Interviewer: The target is acyl carrier protein from Paenibacillus, with this sequence: MDPSQQIRELIIEVTKLEQDTPFSPDLPLSELGLHSMRVVELIVKLETAFDIEISDDVTVEDFQTLQHIISLVEGILNE

The starting minibinder is: SDEEEYAESAVEGMEEAAEVITDPEDLKSLLKYVKIAINLLEEEADEGDEFAKYIIERLEPLEEELIEKLAAA

Predicted structure:
């Protein structure tokens, strides 16, 4: 499965949105309710889903939009 | 609010996990998530979010506890 679709599904799960909720890859995820502690939950789920280790130096900007998260995950996967 | 209740519940979960986890690798993972939580909340606290400051004040002692447990392991 395309990483972007899997990441989208995890964001929907963490924010308690309805399945298949559409949103732009450029939409600020804070508008969907993705705030600090939910980001931590999302990080745990991303690490499990992609079998990766996300560094403890991540910033608010890394989780600002779906596109930012895709770039983060793909960057780690291509190491 | 729902976000504040979520954050409280998440911090409680981290505190409870710190009391029962003994495996060093699991302790390192928990410490990592606590550090990330503090880092993300600091931006909100710097902008004046009093709830973010409150959560950081709970997480900082937890971070210190986890560091000490890892040093002893």

Designer: All structures and binding changes here come from computation, not from measurement.

Interviewer: The first candidate puts K32R, I36E and E43P into the binder's second helix. What do the old residues touch, and what happens?

Designer: K32 forms a salt bridge with target E47, hydrogen-bonds to the I54 backbone and rests on D56. Binder I36 sits against target I43, D56 and V58, and binder E43 against target V60. Predicted affinity decreases sharply, and no reliable bound arrangement emerges. A carboxylate facing greasy residues and a proline inside a helix are both plausible causes, but their effects can't be separated.

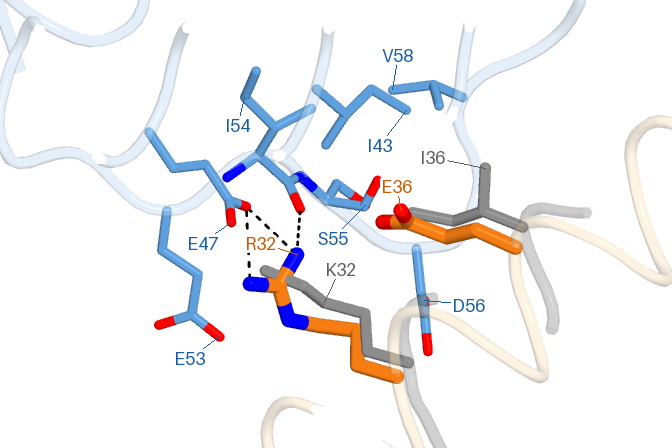
Binder I36E and K32R near target I43, E47, I54, D56 and V58, with old side chains gray, new ones orange and target residues blue. Only one of the repeated predictions is pictured each time, with dashes for its possible hydrogen bonds; the discussion ignores those that don't recur across predictions.

Interviewer: Back on the starting design, what about Y33P, in the same helix?

Designer: The tyrosine lies across target V40, V44 and E47, and hydrogen-bonds to E47. This candidate is a poorer predicted binder. Proline only grazes V40, and binder A10 and M14 lose contact with target M37. Removing the ring and its hydroxyl probably accounts for part of the loss, and proline may also distort the helix.

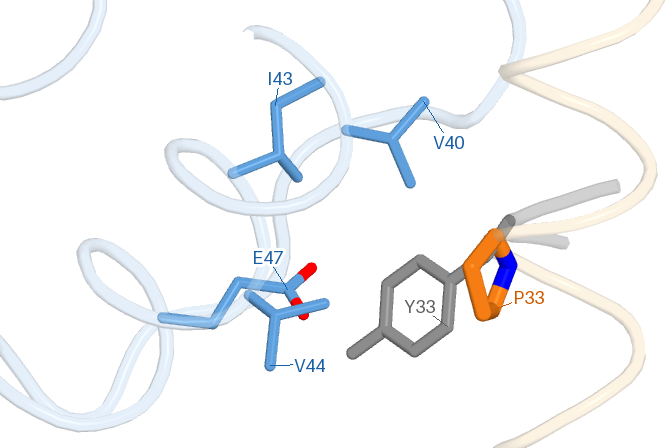
Binder Y33P beside target V40, I43, V44 and E47.

Interviewer: How do I36R, L41D and E44V fare together?

Designer: I36 occupies the patch around target I43 and V58, while binder L41 touches target S36 and binder E44 hydrogen-bonds to it. The candidate is far less likely to bind, by the model, and has no dependable placement on the target. Charging two hydrophobic positions while removing a hydrogen-bond acceptor may be too disruptive. The starting design stays.

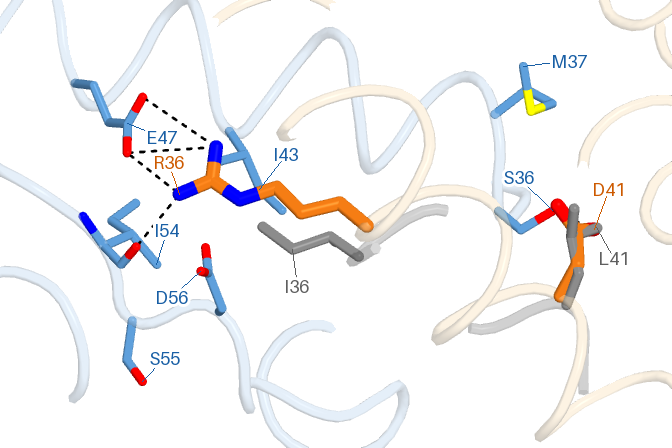
Binder I36R and L41D with target S36, M37, I43 and D56.

Interviewer: What about D2E, E3R and A17G, in the first helix?

Designer: D2 and A17 have no stable target contacts, while E3 touches target H35 and forms a salt bridge with R38. Predicted affinity increases, making this the best design so far. Binder E2 takes over the R38 bridge and hydrogen-bonds to H35, perhaps because glutamate reaches farther than aspartate. Binder R3 keeps the H35 contact, Y6 gains one, A10 leaves target M37, and G17 stays out of the interface. All three replacements carry forward, with the credit undivided.

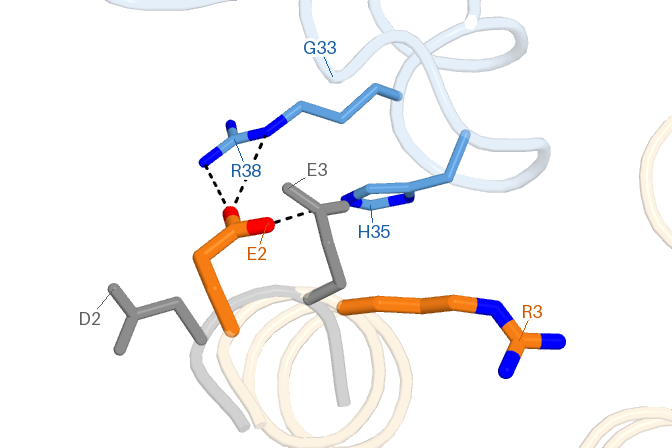
Binder E3R and D2E near target H35 and R38.

Interviewer: On that design, what do R3E, A37G and L41M do?

Designer: The old residues touch target H35, M37 and S36, respectively. The combination is computed to be strongly unfavorable. Binder E3 regains its bridge to target R38, but E2 loses both its polar links. M41 still touches target S36, while G37 only brushes target M37 and V40. Glycine may loosen the helix and its packing, and the neighboring glutamates may compete for one arginine.

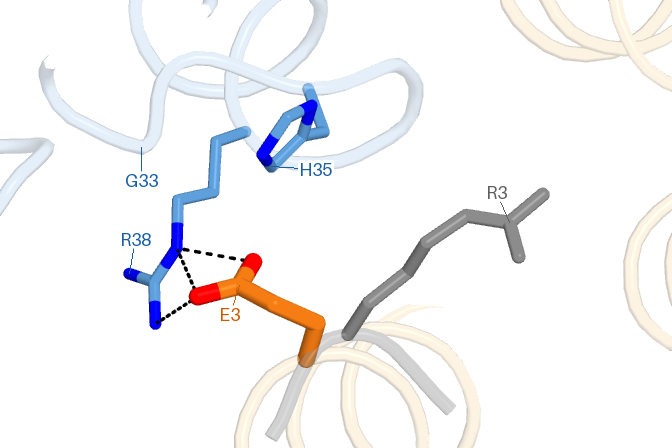
Binder R3E near target H35 and R38.

Interviewer: And E43V alone, where the binder's glutamate lies against target V60?

Designer: It is predicted to improve binding and is kept. Valine holds the V60 contact, while binder Y33 picks up target I43 and binder L40 loses target T59. A nonpolar side chain probably suits V60 better than a carboxylate, which is costly to shield from water.

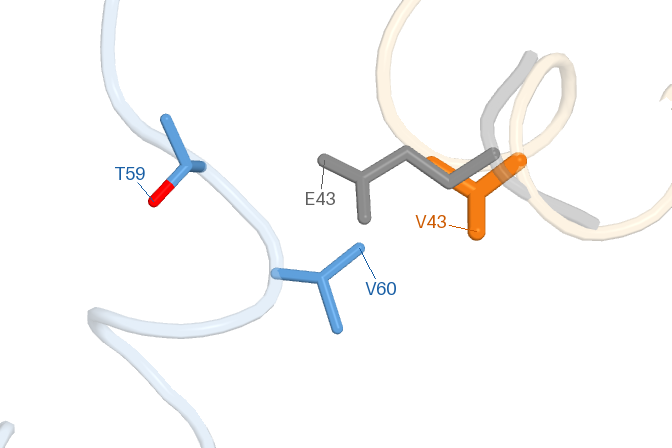
Binder E43V beside target T59 and V60.

Interviewer: Next come K35L and E44N, both in the second helix.

Designer: In the best design so far, K35 forms a salt bridge with target D56, and E44 hydrogen-bonds to target S36. Predicted affinity decreases, so neither replacement stays. N44 preserves the hydrogen bond, but L35 hardly reaches D56. The missing charge pair is a reasonable explanation, though asparagine could contribute too.

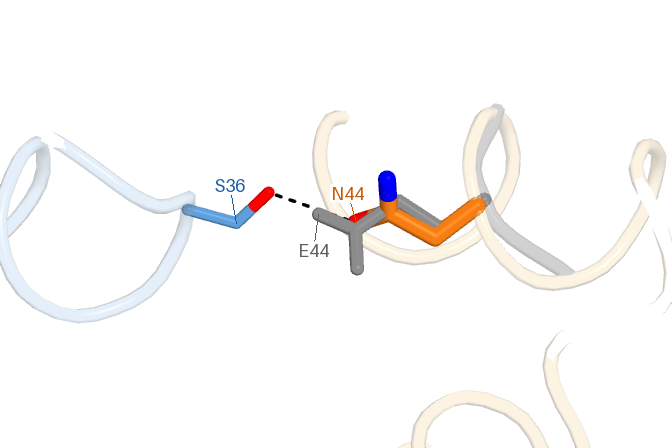
Binder E44N beside target S36.

Interviewer: What does I36L do, given that the isoleucine contacts target I43, D56 and V58?

Designer: It gives a much poorer predicted binder. Leucine keeps I43 and D56 but misses V58, and other contacts slip, including binder M14 on target M37. The two side chains are isomers, so this site seems to need a particular shape as well as hydrophobicity. Isoleucine branches closer to the backbone, which may fill it better.

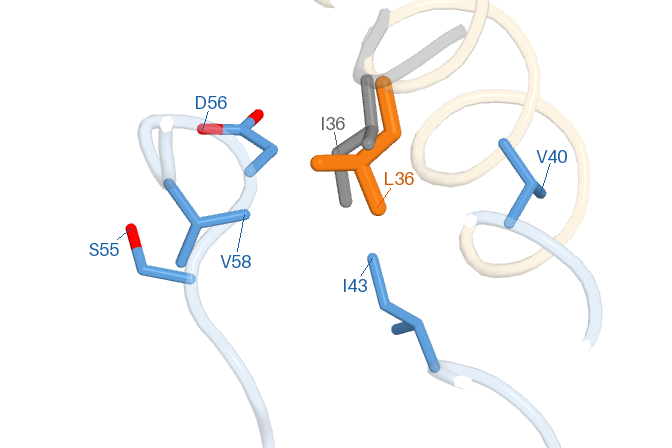
Binder I36L among target V40, I43, D56 and V58.

Interviewer: Binder N39, a turn along the helix, now only skims target D56. What about N39K?

Designer: Predicted binding is about the same, and the replacement isn't kept. Lysine hydrogen-bonds to the backbone of target D56 and V58. Those bonds may only repay the cost of displacing water and pinning down a flexible side chain.

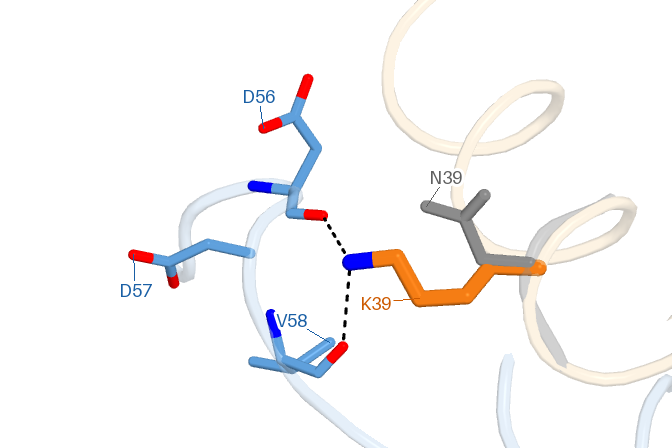
Binder N39K near target D56, D57 and V58.

Interviewer: What happens when K32R is paired with V43T?

Designer: Binder K32 bridges to target E47, hydrogen-bonds to the I54 backbone and leans on I54 and D56, while binder V43 covers target V60. The pair is computed to be unfavorable. Arginine keeps both polar links, with its packing shifted from target I54 to E53, and threonine still meets V60. Threonine swaps one of valine's methyl groups for a hydroxyl, so the result fits a preference for a nonpolar residue there. The bulkier arginine could also be responsible.

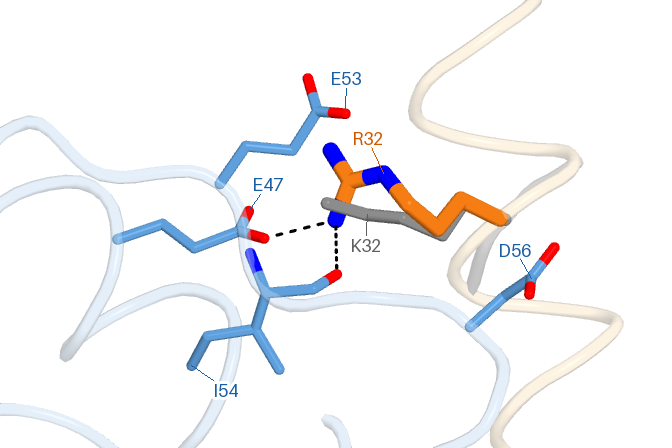
Binder K32R near target E47, E53, I54 and D56.

Interviewer: And M14Y, where the first helix rests on target M37?

Designer: Predicted affinity is essentially unchanged, so methionine stays. Tyrosine rests on M37 as well and finds no new partner, which suggests its ring adds little here.

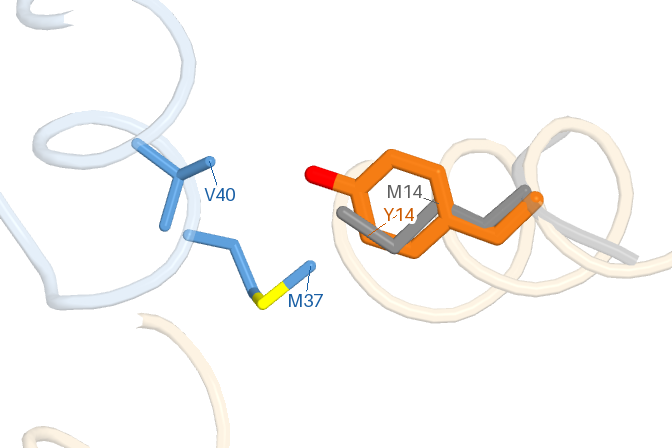
Binder M14Y beside target M37 and V40.

Interviewer: How does A37L fare?

Designer: The alanine, in the second helix, sits against target M37. The replacement is predicted to impair binding severely. Leucine touches more of the target, reaching S36, M37 and V40, but binder M14 leaves M37, binder K35 loses its bridge to target D56, and binder E2 loses its hydrogen bond to target H35. The larger side chain probably wedges the two surfaces apart, so that extra contact at one spot costs contacts elsewhere.

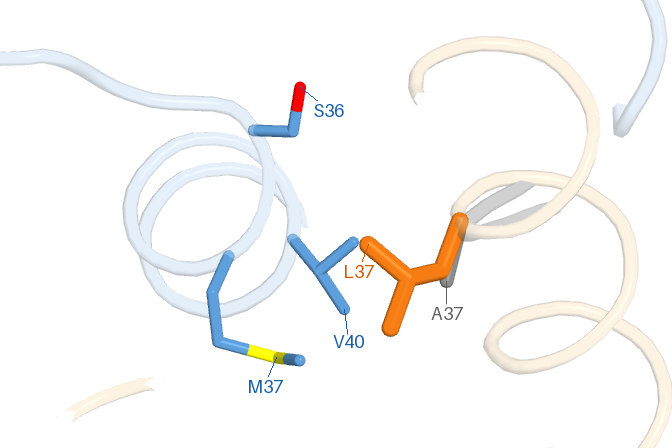
Binder A37L with target S36, M37 and V40.

Interviewer: What about V11A, in the first helix?

Designer: The valine makes only glancing contact with target M37. With alanine, the design is less likely to bind, by the model. The new residue grazes M37 too, while binder E2 loses its hydrogen bond to target H35 and binder Y33 leaves target I43. The local contacts don't explain the result. Valine may help the binder's own helices fit together, but that is a guess.

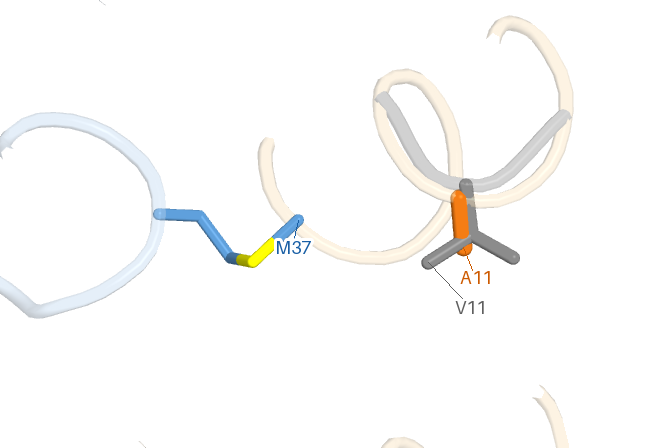
Binder V11A near target M37.

Interviewer: And K32L on its own?

Designer: This removes the lysine that links to target E47 and the I54 backbone. Predicted affinity decreases greatly. Leucine lies against target S55 and D56 but can form neither the salt bridge nor the hydrogen bond, and a new bond from binder N39 to the D56 backbone doesn't compensate. With E47, E53 and D56 nearby, this part of the target is acidic and probably favors a positive charge.

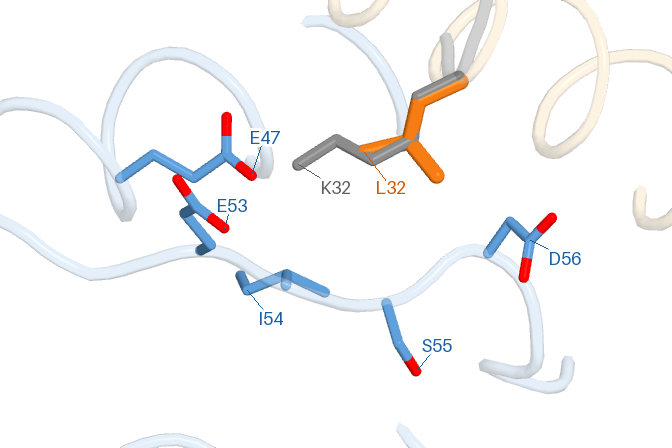
Binder K32L among target E47, E53, I54, S55 and D56.

Interviewer: What do A7S and D26E do together?

Designer: Binder A7, in the first helix, touches target M37, and D26, in the second, has no lasting contact with the target. The candidate is a better predicted binder, and both replacements are kept. Serine still touches M37, E26 remains outside the interface, and binder Y33 loses target I43. No new contact accounts for the gain. Glutamate generally favors a helix more than aspartate does, which might steady the binder, but neither replacement can be credited alone.

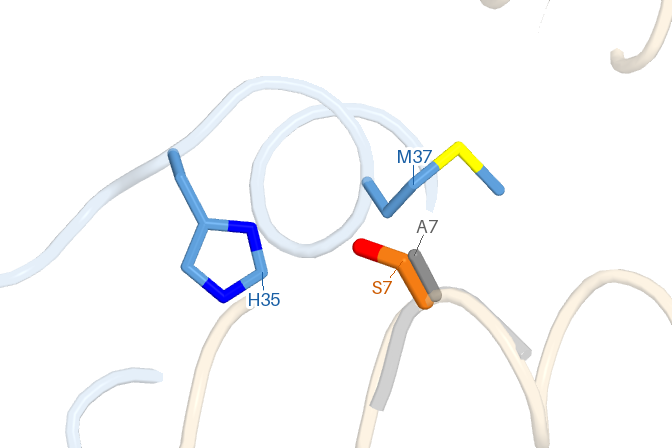
Binder A7S near target H35 and M37.

Interviewer: On that design, what about L41N, where the leucine touches target S36?

Designer: Predicted affinity holds roughly level, and leucine stays. Asparagine only brushes target S36 and M37, and binder Y33 loses its contact with target V40. The leucine's packing therefore seems to contribute little, at least compared with a neutral polar residue.

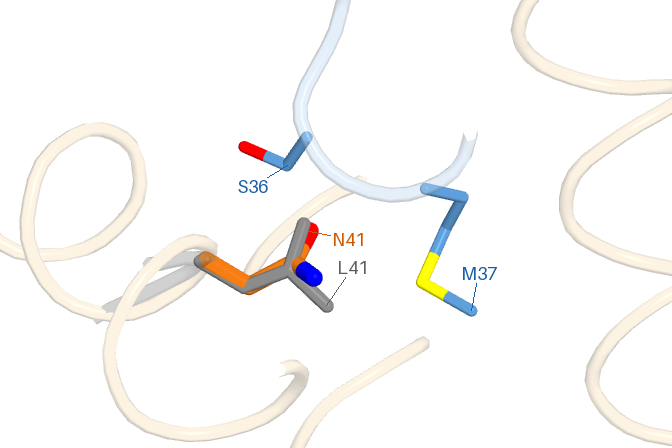
Binder L41N beside target S36 and M37.

Interviewer: Which design comes out best overall?

Designer: The one carrying D2E, E3R, A7S, A17G, D26E and E43V. It is a far better predicted binder than the start, and its interface is modelled with confidence. Its sequence is: SEREEYSESAVEGMEEGAEVITDPEELKSLLKYVKIAINLLEVEADEGDEFAKYIIERLEPLEEELIEKLAAA

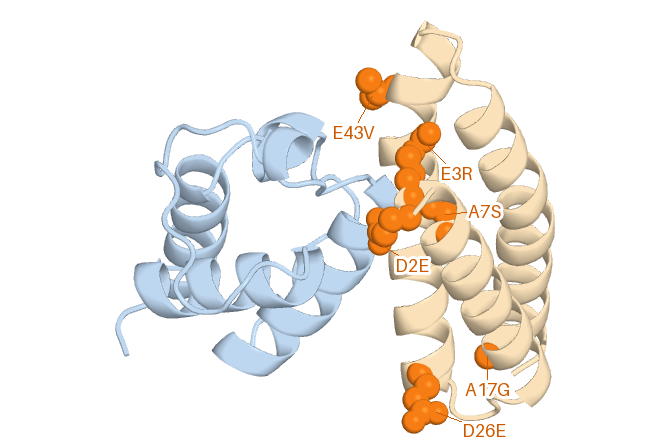
The whole final complex, with the target pale blue, the binder pale orange and the side chains that differ from the start as orange spheres.

Interviewer: What does this target want from a binder?

Designer: The predictions favor a closely fitted hydrophobic stripe along the binder's second helix. That means tyrosine at 33 across target V40 and V44, hydrogen-bonding to E47, isoleucine at 36 against target I43 and V58, and a small alanine at 37 against target M37. Binder L40 and a nonpolar valine at 43 cover target V60. From the first helix, Y6, S7 and M14 also gather around target M37.

At the edges, they favor complementary polar groups: lysine at binder 32 for target E47 and the I54 backbone, probably lysine at 35 for target D56, and glutamate at 2 for target H35 and R38. Binder E44 supplies a hydrogen bond to target S36. Binder positions 14, 39 and 41 each tolerate the single replacement tried there.

They disfavor proline in the contact helix, a greasy residue in place of the lysine at 32, and extra bulk at 37. Charges at 36 and glycine at 37 look risky too, although those appear only alongside other replacements. Shape seems to matter as much as chemistry, since even leucine for isoleucine at 36 is predicted to impair binding greatly.